# Antibody Fv mutants against a CBS domain-containing protein

The target is a CBS domain-containing protein: MNSVNQIMSKNVACVSSSQSIQEAAQLMSQHNVGSIPVVDNSQMKGIITDRDITLRTTAEGRESNTKVSDVMTSHVVSGSPDMSYEEASQMMAQNQIRRLPIVENGQLAGMVALGDLSVNQLSNDSAGSALSNISDQHK

Starting Fv, with VH and VL each numbered sequentially: VH: QVQLVQSGAEVKKPGASVKVSCKAFGYNFDDYFIHWVRQAPGQGLEWVGWIDPLNGKTNYAQKFQGRVTMTRDTSISTAYMELSRLRSDDTAVYYCAREHRFQLYFDIWGQGTMVTVSS VL: DIQMTQSPSSVSASVGDRVTIACRASESVGYQLNWYQQRPGKAPQLLIYAAKRLQSGVPSRFSGSGSGTDFTLTINSLQPEDFATYYCQQYSPTSYTFGGGTKLEIK

Predicted starting complex, target first:
Amino acid sequence: MNSVNQIMSKNVACVSSSQSIQEAAQLMSQHNVGSIPVVDNSQMKGIITDRDITLRTTAEGRESNTKVSDVMTSHVVSGSPDMSYEEASQMMAQNQIRRLPIVENGQLAGMVALGDLSVNQLSNDSAGSALSNISDQHK
Amino acid sequence: QVQLVQSGAEVKKPGASVKVSCKAFGYNFDDYFIHWVRQAPGQGLEWVGWIDPLNGKTNYAQKFQGRVTMTRDTSISTAYMELSRLRSDDTAVYYCAREHRFQLYFDIWGQGTMVTVSS
Amino acid sequence: DIQMTQSPSSVSASVGDRVTIACRASESVGYQLNWYQQRPGKAPQLLIYAAKRLQSGVPSRFSGSGSGTDFTLTINSLQPEDFATYYCQQYSPTSYTFGGGTKLEIK
Repeated sequence: MNSVNQIMSKNVACVSSSQSIQEAAQLMSQHNVGSIPVVDNSQMKGIITDRDITLRTTAEGRESNTKVSDVMTSHVVSGSPDMSYEEASQMMAQNQIRRLPIVENGQLAGMVALGDLSVNQLSNDSAGSALSNISDQHK
Repeated sequence: QVQLVQSGAEVKKPGASVKVSCKAFGYNFDDYFIHWVRQAPGQGLEWVGWIDPLNGKTNYAQKFQGRVTMTRDTSISTAYMELSRLRSDDTAVYYCAREHRFQLYFDIWGQGTMVTVSS
Repeated sequence: DIQMTQSPSSVSASVGDRVTIACRASESVGYQLNWYQQRPGKAPQLLIYAAKRLQSGVPSRFSGSGSGTDFTLTINSLQPEDFATYYCQQYSPTSYTFGGGTKLEIK
């Protein structure tokens, strides 16, 4: 009962690598999130963030129909469904992320947010550490 | 069967370049990162960098910045590592390895390519 | 760069012994640590990922422990095929650093 499989979000809004950054941004706005998993044929390929879009289109002069695969962060850490809340919290703190993709056999199984972990008192100290590390990223 | 097969041994003079190939079999080449790791004779493992075959993006260890170039040809499922301005201390076995995507470990390794740099 | 220090650099042991190998990171890596085994003349093979998770097909006499900066690989009841060199490795998308290795030799 203390694995991330019990608390992860399983219906996750995703884009394909060939979709446009405009479509990704629309999903971010609709779901009020800053990051969207990129999934092709059930295989996770990366994460696209609002920061990716801002830095890699505006600074590089790219158009809104640019493919997600050209802009996304393709090399990210992930958790597994059997990961404990403590392990997940520490991974998010170590990598300064608020949402951790959960992957099984290369496929996106779900997403864990820091808020999901803070509801569980067993992982409260780890969630506090993750939030503190993310706040330090603002520089 | 899943495997990585590397090009044969190379002997080079200092100042030259070497290009090692790594051909993937038995899986979808775009689904896994390819890493390069070297091992000097009698020494430990040293990470050189990675390439994402999906988009061609790379990341190199700081020690190799400016001397290494990693490329791929997806039509033949092959990754390449080119190391320029060779020195005698670049003498090593160069391995390619695939990284299990998002679990970040190297599950399949090539057989290694010996590169010898001598005058 | 994160530096990884392994100790001891070599160890002699007998079949049936319990052996521990230590790995220390220069700064916290959380659970982002793997262990590899390399037999002479062969490419490395993964033993343990995420500090403590056993790769499929690896015997249960191998175990990993630790988090943060201090990690241990343990081999219970050493077998003849376990005489090899062992490497720890920390990872992040921009940094993969191996320890210096620990050579395990038969006594």

All structures and binding effects here are a prediction model's estimates, plausible but never measured.

1. The VH F102V + VL V29N mutant is predicted to bind about as well as the starting design. In CDR-H3, valine keeps the phenylalanine's contact with target M44, V76 and V103 and some backbone bonding to S78, but no longer reaches K45 or G46. VL residue 29 only grazes target Q94 either way. The full aromatic ring appears dispensable, and the starting design stays in place.

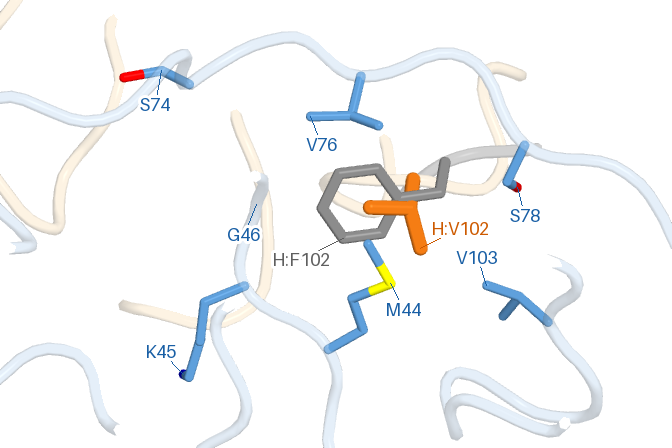
VH F102V beside target M44, V76, S78 and V103, with the old side chain gray, the new one orange and target residues blue. In every panel, a dashed line is a polar contact in that particular model; the description keeps to bonds found in a majority of the models.

2. Predicted consequence of VH F33H + VH F102Y: weakened binding. In CDR-H1, histidine still lies against target H75 but gives up S74. The tyrosine leaves target M44, K45, G46 and V76 and hydrogen-bonds to the backbone of G106. Both swaps make a packed ring more polar, and either could account for the loss.

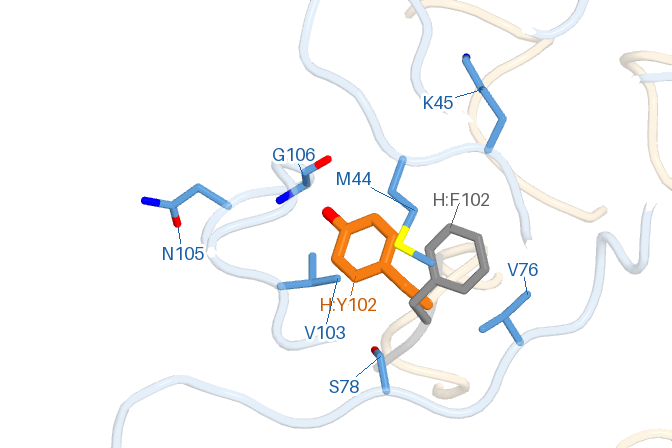
VH F102Y with target M44, K45, V76, V103 and G106.

3. With VL R53I, the binder is expected to fall far short of the best design so far. The CDR-L2 arginine forms salt bridges with target D82 and E87, which isoleucine cannot do, and the mutant has no reliably modelled position on the target. As this is the only swap, a positive charge facing that acidic patch probably anchors the complex.

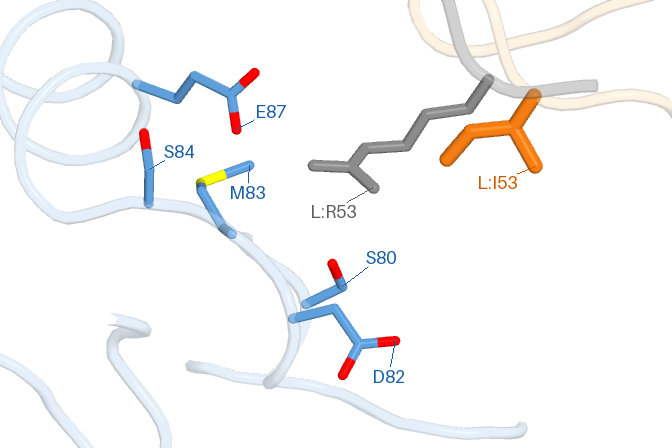
VL R53I near target D82, M83 and E87.

4. The VH H100R + VH L104M mutant is predicted to bind better, and it becomes the best design so far. Methionine keeps the leucine's contact with target H75 and V77 and adds V76, perhaps because an unbranched side chain follows this loop more closely. The arginine only skims target N105 and G106, and VH F102 loses some backbone bonding to target S78. The gain cannot be assigned to either CDR-H3 swap alone.

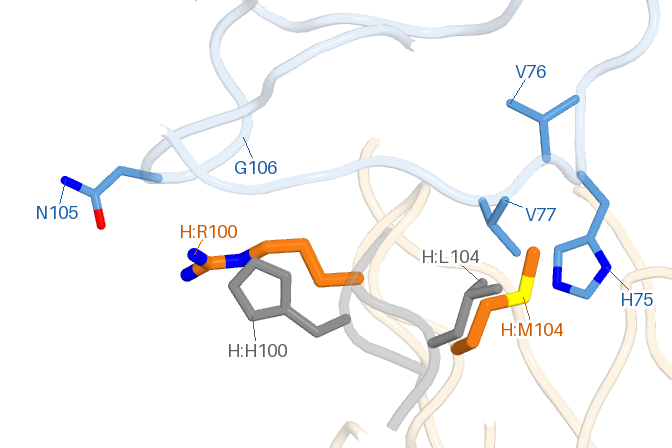
VH H100R + VH L104M with target H75, V76, V77, N105 and G106.

5. Modelled consequence of VH D52L + VH F102L: greatly weakened binding. The CDR-H2 aspartate hydrogen-bonds to target S74, while the phenylalanine rests against target M44, K45, G46, V76 and S78. The mutant cannot be placed with confidence, so its contacts are unknown. A leucine side chain cannot replace the aspartate's hydrogen bond, but the leucine at VH 102 may also contribute.

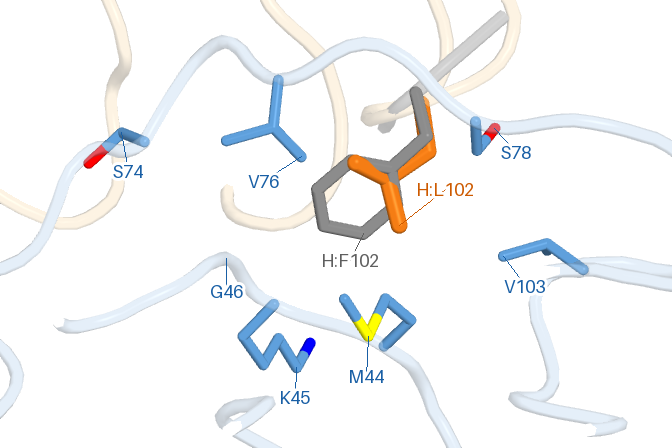
VH F102L with target M44, K45, G46, V76 and S78.

6. With VL P93N, the binder is predicted to perform like the best design so far, and the swap is not kept. The CDR-L3 proline sits against target H75 and bonds to it through its backbone, whereas asparagine only brushes target N95. The backbone hydrogen bond from VL G30 to target Q94 also disappears. None of these contacts seems essential.

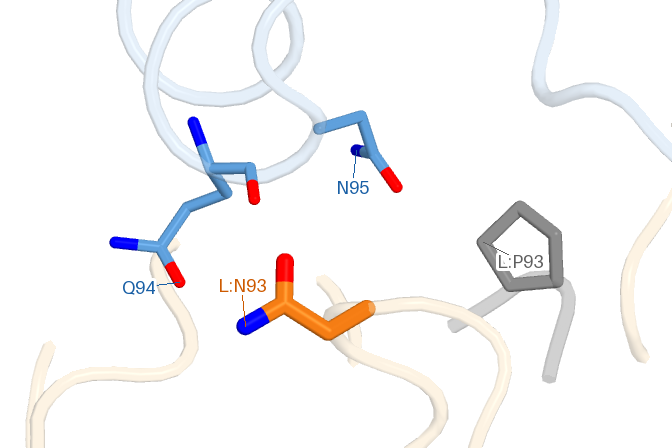
VL P93N near target Q94 and N95, with the old binder laid onto the new pose.

7. The VH D52N + VL Q32Y mutant is expected to bind far worse. The original residues hydrogen-bond to target S74 and N95 respectively, and no dependable complex emerges once they are replaced. The bond to S74 may need a charged acceptor, or tyrosine may be too large for this CDR-L1 site. Mutant 5 also removes VH D52, but neither mutant tests that alone.

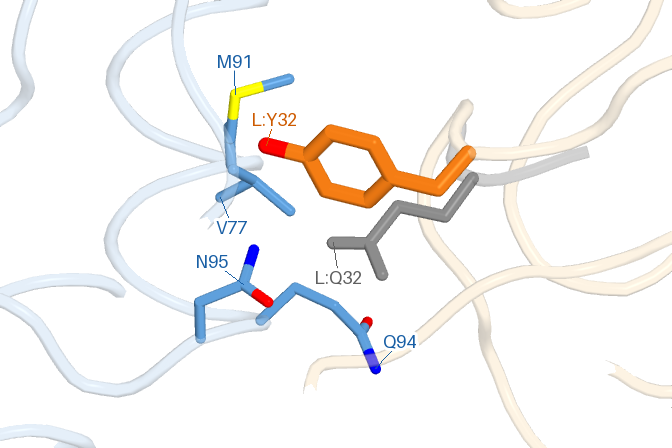
VL Q32Y near target V77, M91, Q94 and N95, with the mutant laid onto the earlier design's pose.

8. Computed consequence of VL G30Y + VL Y91D: much weaker binding. In CDR-L1, tyrosine trades the glycine's backbone hydrogen bond to target Q94 for packing against Q90 and Q94. VL residue 91 has no stable contact with the target in either form. Elsewhere VL P93 leaves target H75 and VH M104 leaves target V76, although VH N55 gains a hydrogen bond to target S74.

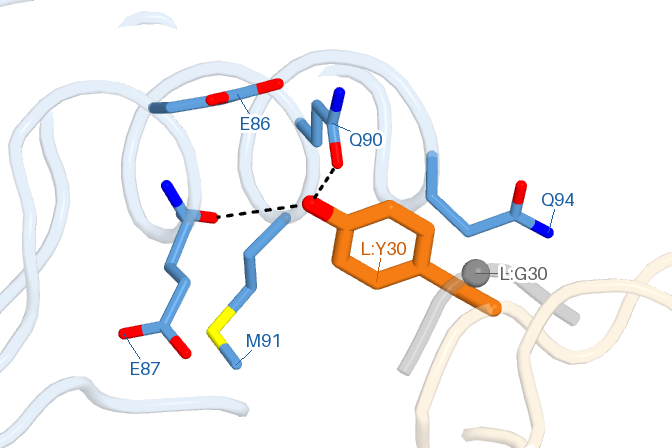
VL G30Y with target E87, Q90, M91 and Q94.

9. With VL G30Y alone, the binder is predicted to underperform the best design so far. The tyrosine makes the same trade at target Q90 and Q94. Mutant 6 loses the same hydrogen bond harmlessly, so added bulk or lost glycine flexibility is the likelier cause. The steeper drop in mutant 8 points to further damage from VL Y91D, possibly through poorer support of the binding loops.

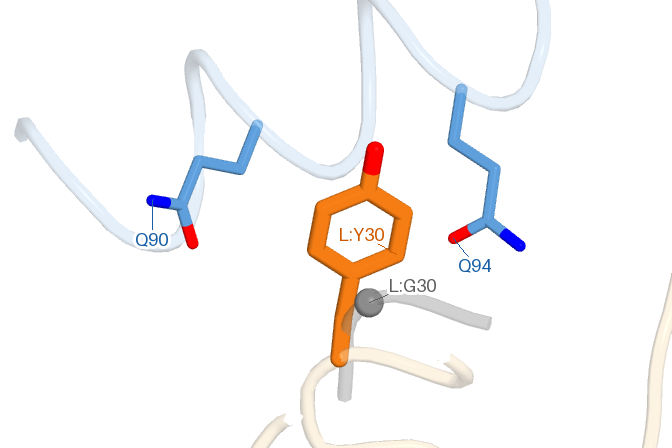
VL G30Y with target Q90 and Q94.

10. The VL V29A mutant is predicted to bind better and is carried forward. Both side chains make only glancing contact with target Q94, so the local contacts do not explain the gain. Farther away, VH R100 acquires a hydrogen bond to target Q43, and VL P93 stops packing against target H75. The smaller residue may let CDR-L1 settle differently.

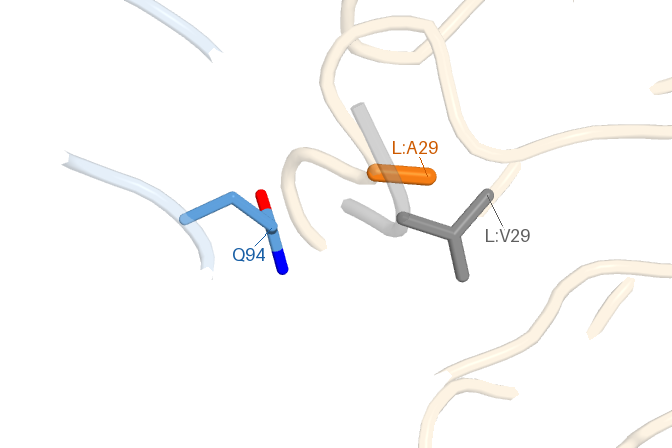
VL V29A beside target Q94.

11. Expected consequence of VH F33A: weakened binding. Phenylalanine covers target S74 and H75, while alanine hardly reaches H75. VL P93 also loses its backbone hydrogen bond to that histidine. This single swap suggests that the target loop needs a large side chain here, which is consistent with mutant 2.

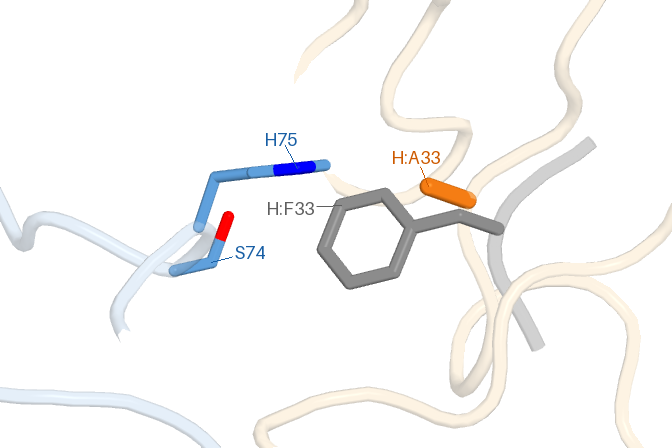
VH F33A with target S74 and H75.

12. With VH M104W + VL S92L, the binder is computed to underperform the best design so far. Tryptophan retains contact with target H75, V76 and V77 and adds a hydrogen bond to the V76 backbone. VL residue 92 shifts its faint contact from target H75 to Q94. CDR-H2 gains hydrogen bonds, but VL G30 and VL P93 lose theirs. The extra bulk of either swap may unsettle the fit.

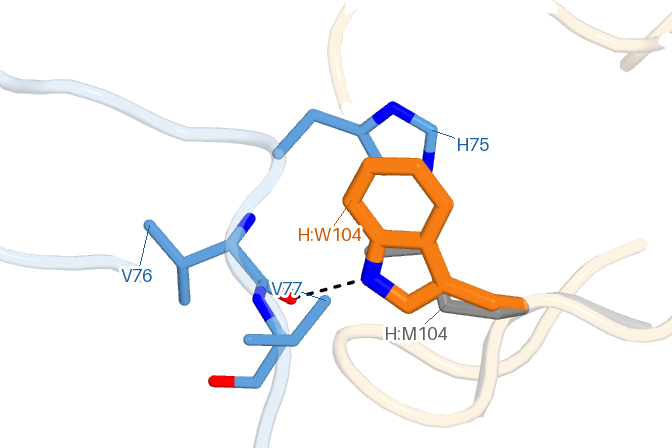
VH M104W with target H75, V76 and V77.

13. The VH R100Y + VL Y96K mutant is predicted to bind much worse. The new VH tyrosine preserves the hydrogen bond to target Q43 and adds packing against G106. In CDR-L3, lysine loses both the packing and the hydrogen bond that VL Y96 makes with target H75. VH W50, E99 and M104 also lose contacts with that histidine. This makes the lysine the likelier cause, though it is not tested separately.

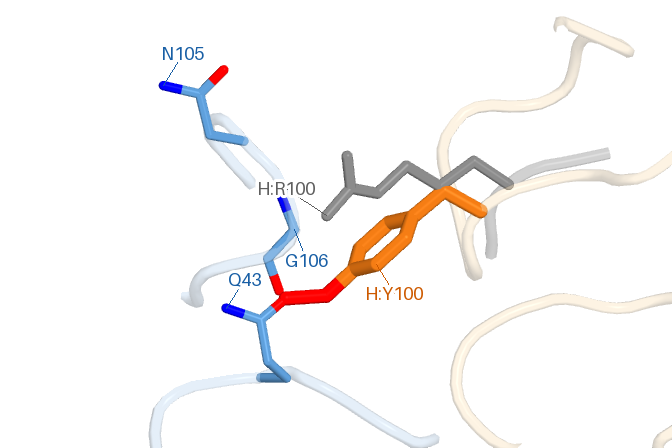
VH R100Y with target Q43, N105 and G106.

14. Predicted consequence of VH K57T + VH F102S: strengthened binding, and both swaps are kept. In CDR-H2, threonine removes a positive charge close to target R56, along with a hydrogen bond to the backbone of target D70. Serine replaces the ring's broad packing with a hydrogen bond to the backbone of target V76, and its own backbone still bonds to S78. VL Y31 now engages target E86, while VH R100 releases target Q43. Reduced repulsion and the new polar contacts could each help.

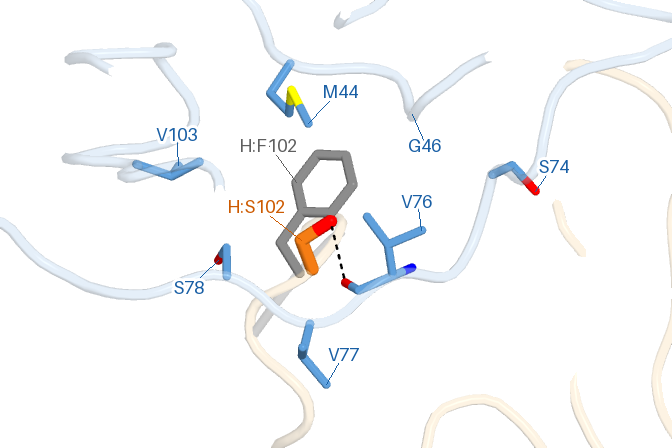
VH F102S with target M44, V76, V77, S78 and V103.

15. With VL S92T, the binder is expected to perform like the best design so far, which stays unchanged. Neither serine nor threonine makes lasting contact with the target, and the only loss is packing between VL Y31 and target E86. There appears to be room for an extra methyl group here.

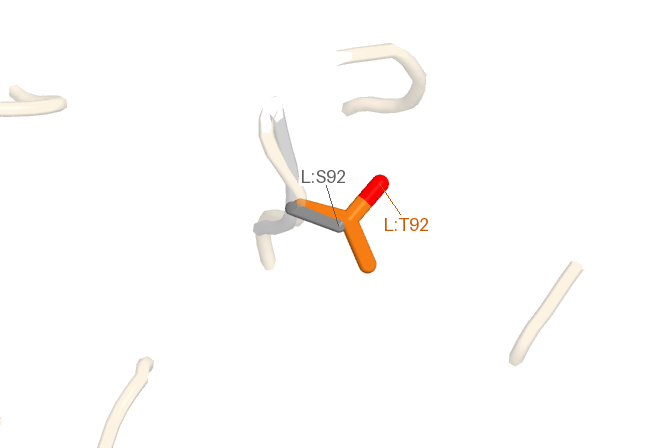
VL S92T, with no target residue close enough to be drawn.

16. The VH S102L + VL A29I mutant is predicted to bind far worse. Leucine packs against target M44, V76, S78 and V103 but forfeits the serine's bond to the V76 backbone. Isoleucine, like alanine, scarcely meets target Q94, yet nearby VL Y31 loses its hold on target E86. Both swaps enlarge a small residue, and restored hydrophobic contact evidently does not make up for their combined cost.

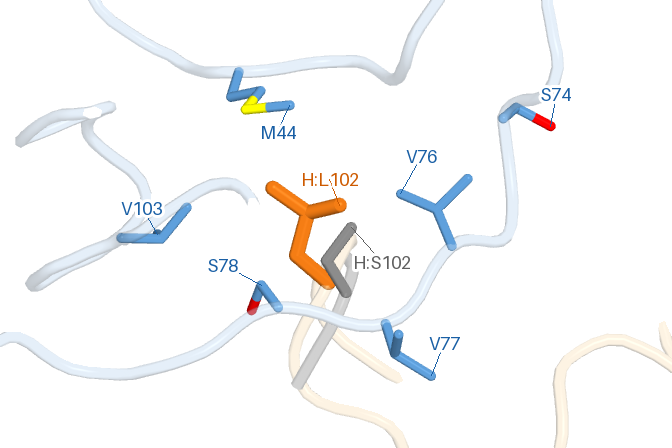
VH S102L with target M44, V76, S78 and V103.

17. Modelled consequence of VH D30E + VH R101N: preserved binding, and the pair is not adopted. The CDR-H1 glutamate gains a backbone hydrogen bond to target K45. Asparagine keeps the arginine's packing against K45 and its bond to that residue's backbone, adds contact with target M44 and removes a like-charge pairing. VH N55 and R100 gain contacts, while VH M104 loses target V76. The contacts do not show why these mostly favorable changes bring no clear gain.

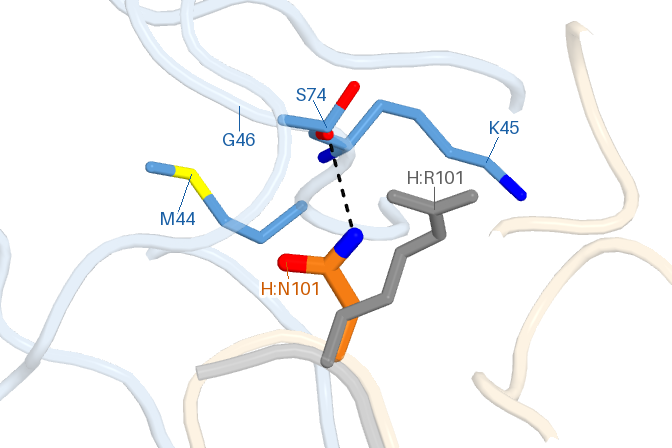
VH R101N with target M44, K45, G46 and S74.

The best design overall is mutant 14, which carries VH K57T + VH H100R + VH F102S + VH L104M + VL V29A. It is predicted to bind far better than the starting design, and its interface is modelled with confidence.

Final Fv: VH: QVQLVQSGAEVKKPGASVKVSCKAFGYNFDDYFIHWVRQAPGQGLEWVGWIDPLNGTTNYAQKFQGRVTMTRDTSISTAYMELSRLRSDDTAVYYCARERRSQMYFDIWGQGTMVTVSS VL: DIQMTQSPSSVSASVGDRVTIACRASESAGYQLNWYQQRPGKAPQLLIYAAKRLQSGVPSRFSGSGSGTDFTLTINSLQPEDFATYYCQQYSPTSYTFGGGTKLEIK

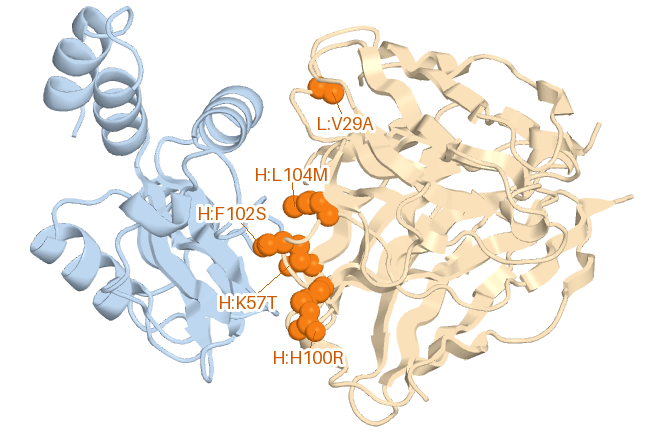
The whole final complex, with the target pale blue, the binder pale orange and side chains that differ from the start as orange spheres.

The predictions favor a binder that surrounds the target loop from S74 to S78. Target H75 is its center, met by aromatic rings at VH F33, VH W50 and VL Y96 and by the carboxylate of VH E99, while VH D52 hydrogen-bonds to target S74. Complementary charges flank this core: VL K52 and especially VL R53 face the acidic patch of target D82 and E87, and VH D31 pairs with target K45. CDR-L1 adds packing and hydrogen bonds along the target helix from E86 to N95.

The predictions also favor small residues in CDR-L1, with alanine at VL 29 and glycine at VL 30. On the weaker evidence of paired swaps, they favor a flexible methionine at VH 104 with arginine at VH 100, and a small hydrogen-bonding serine at VH 102 with an uncharged residue at VH 57, near target R56.

The clearest things to avoid are removing the charge at VL 53, trimming away the ring at VH 33, adding bulk at VL 30 and placing an acid at VL 91. Replacing VH D52 or VL Y96, or putting leucine at VH 102, accompanies large predicted losses, though always alongside a second swap. Larger side chains that add contacts often fare worse in these predictions, so extra packing is a poor guide for this target.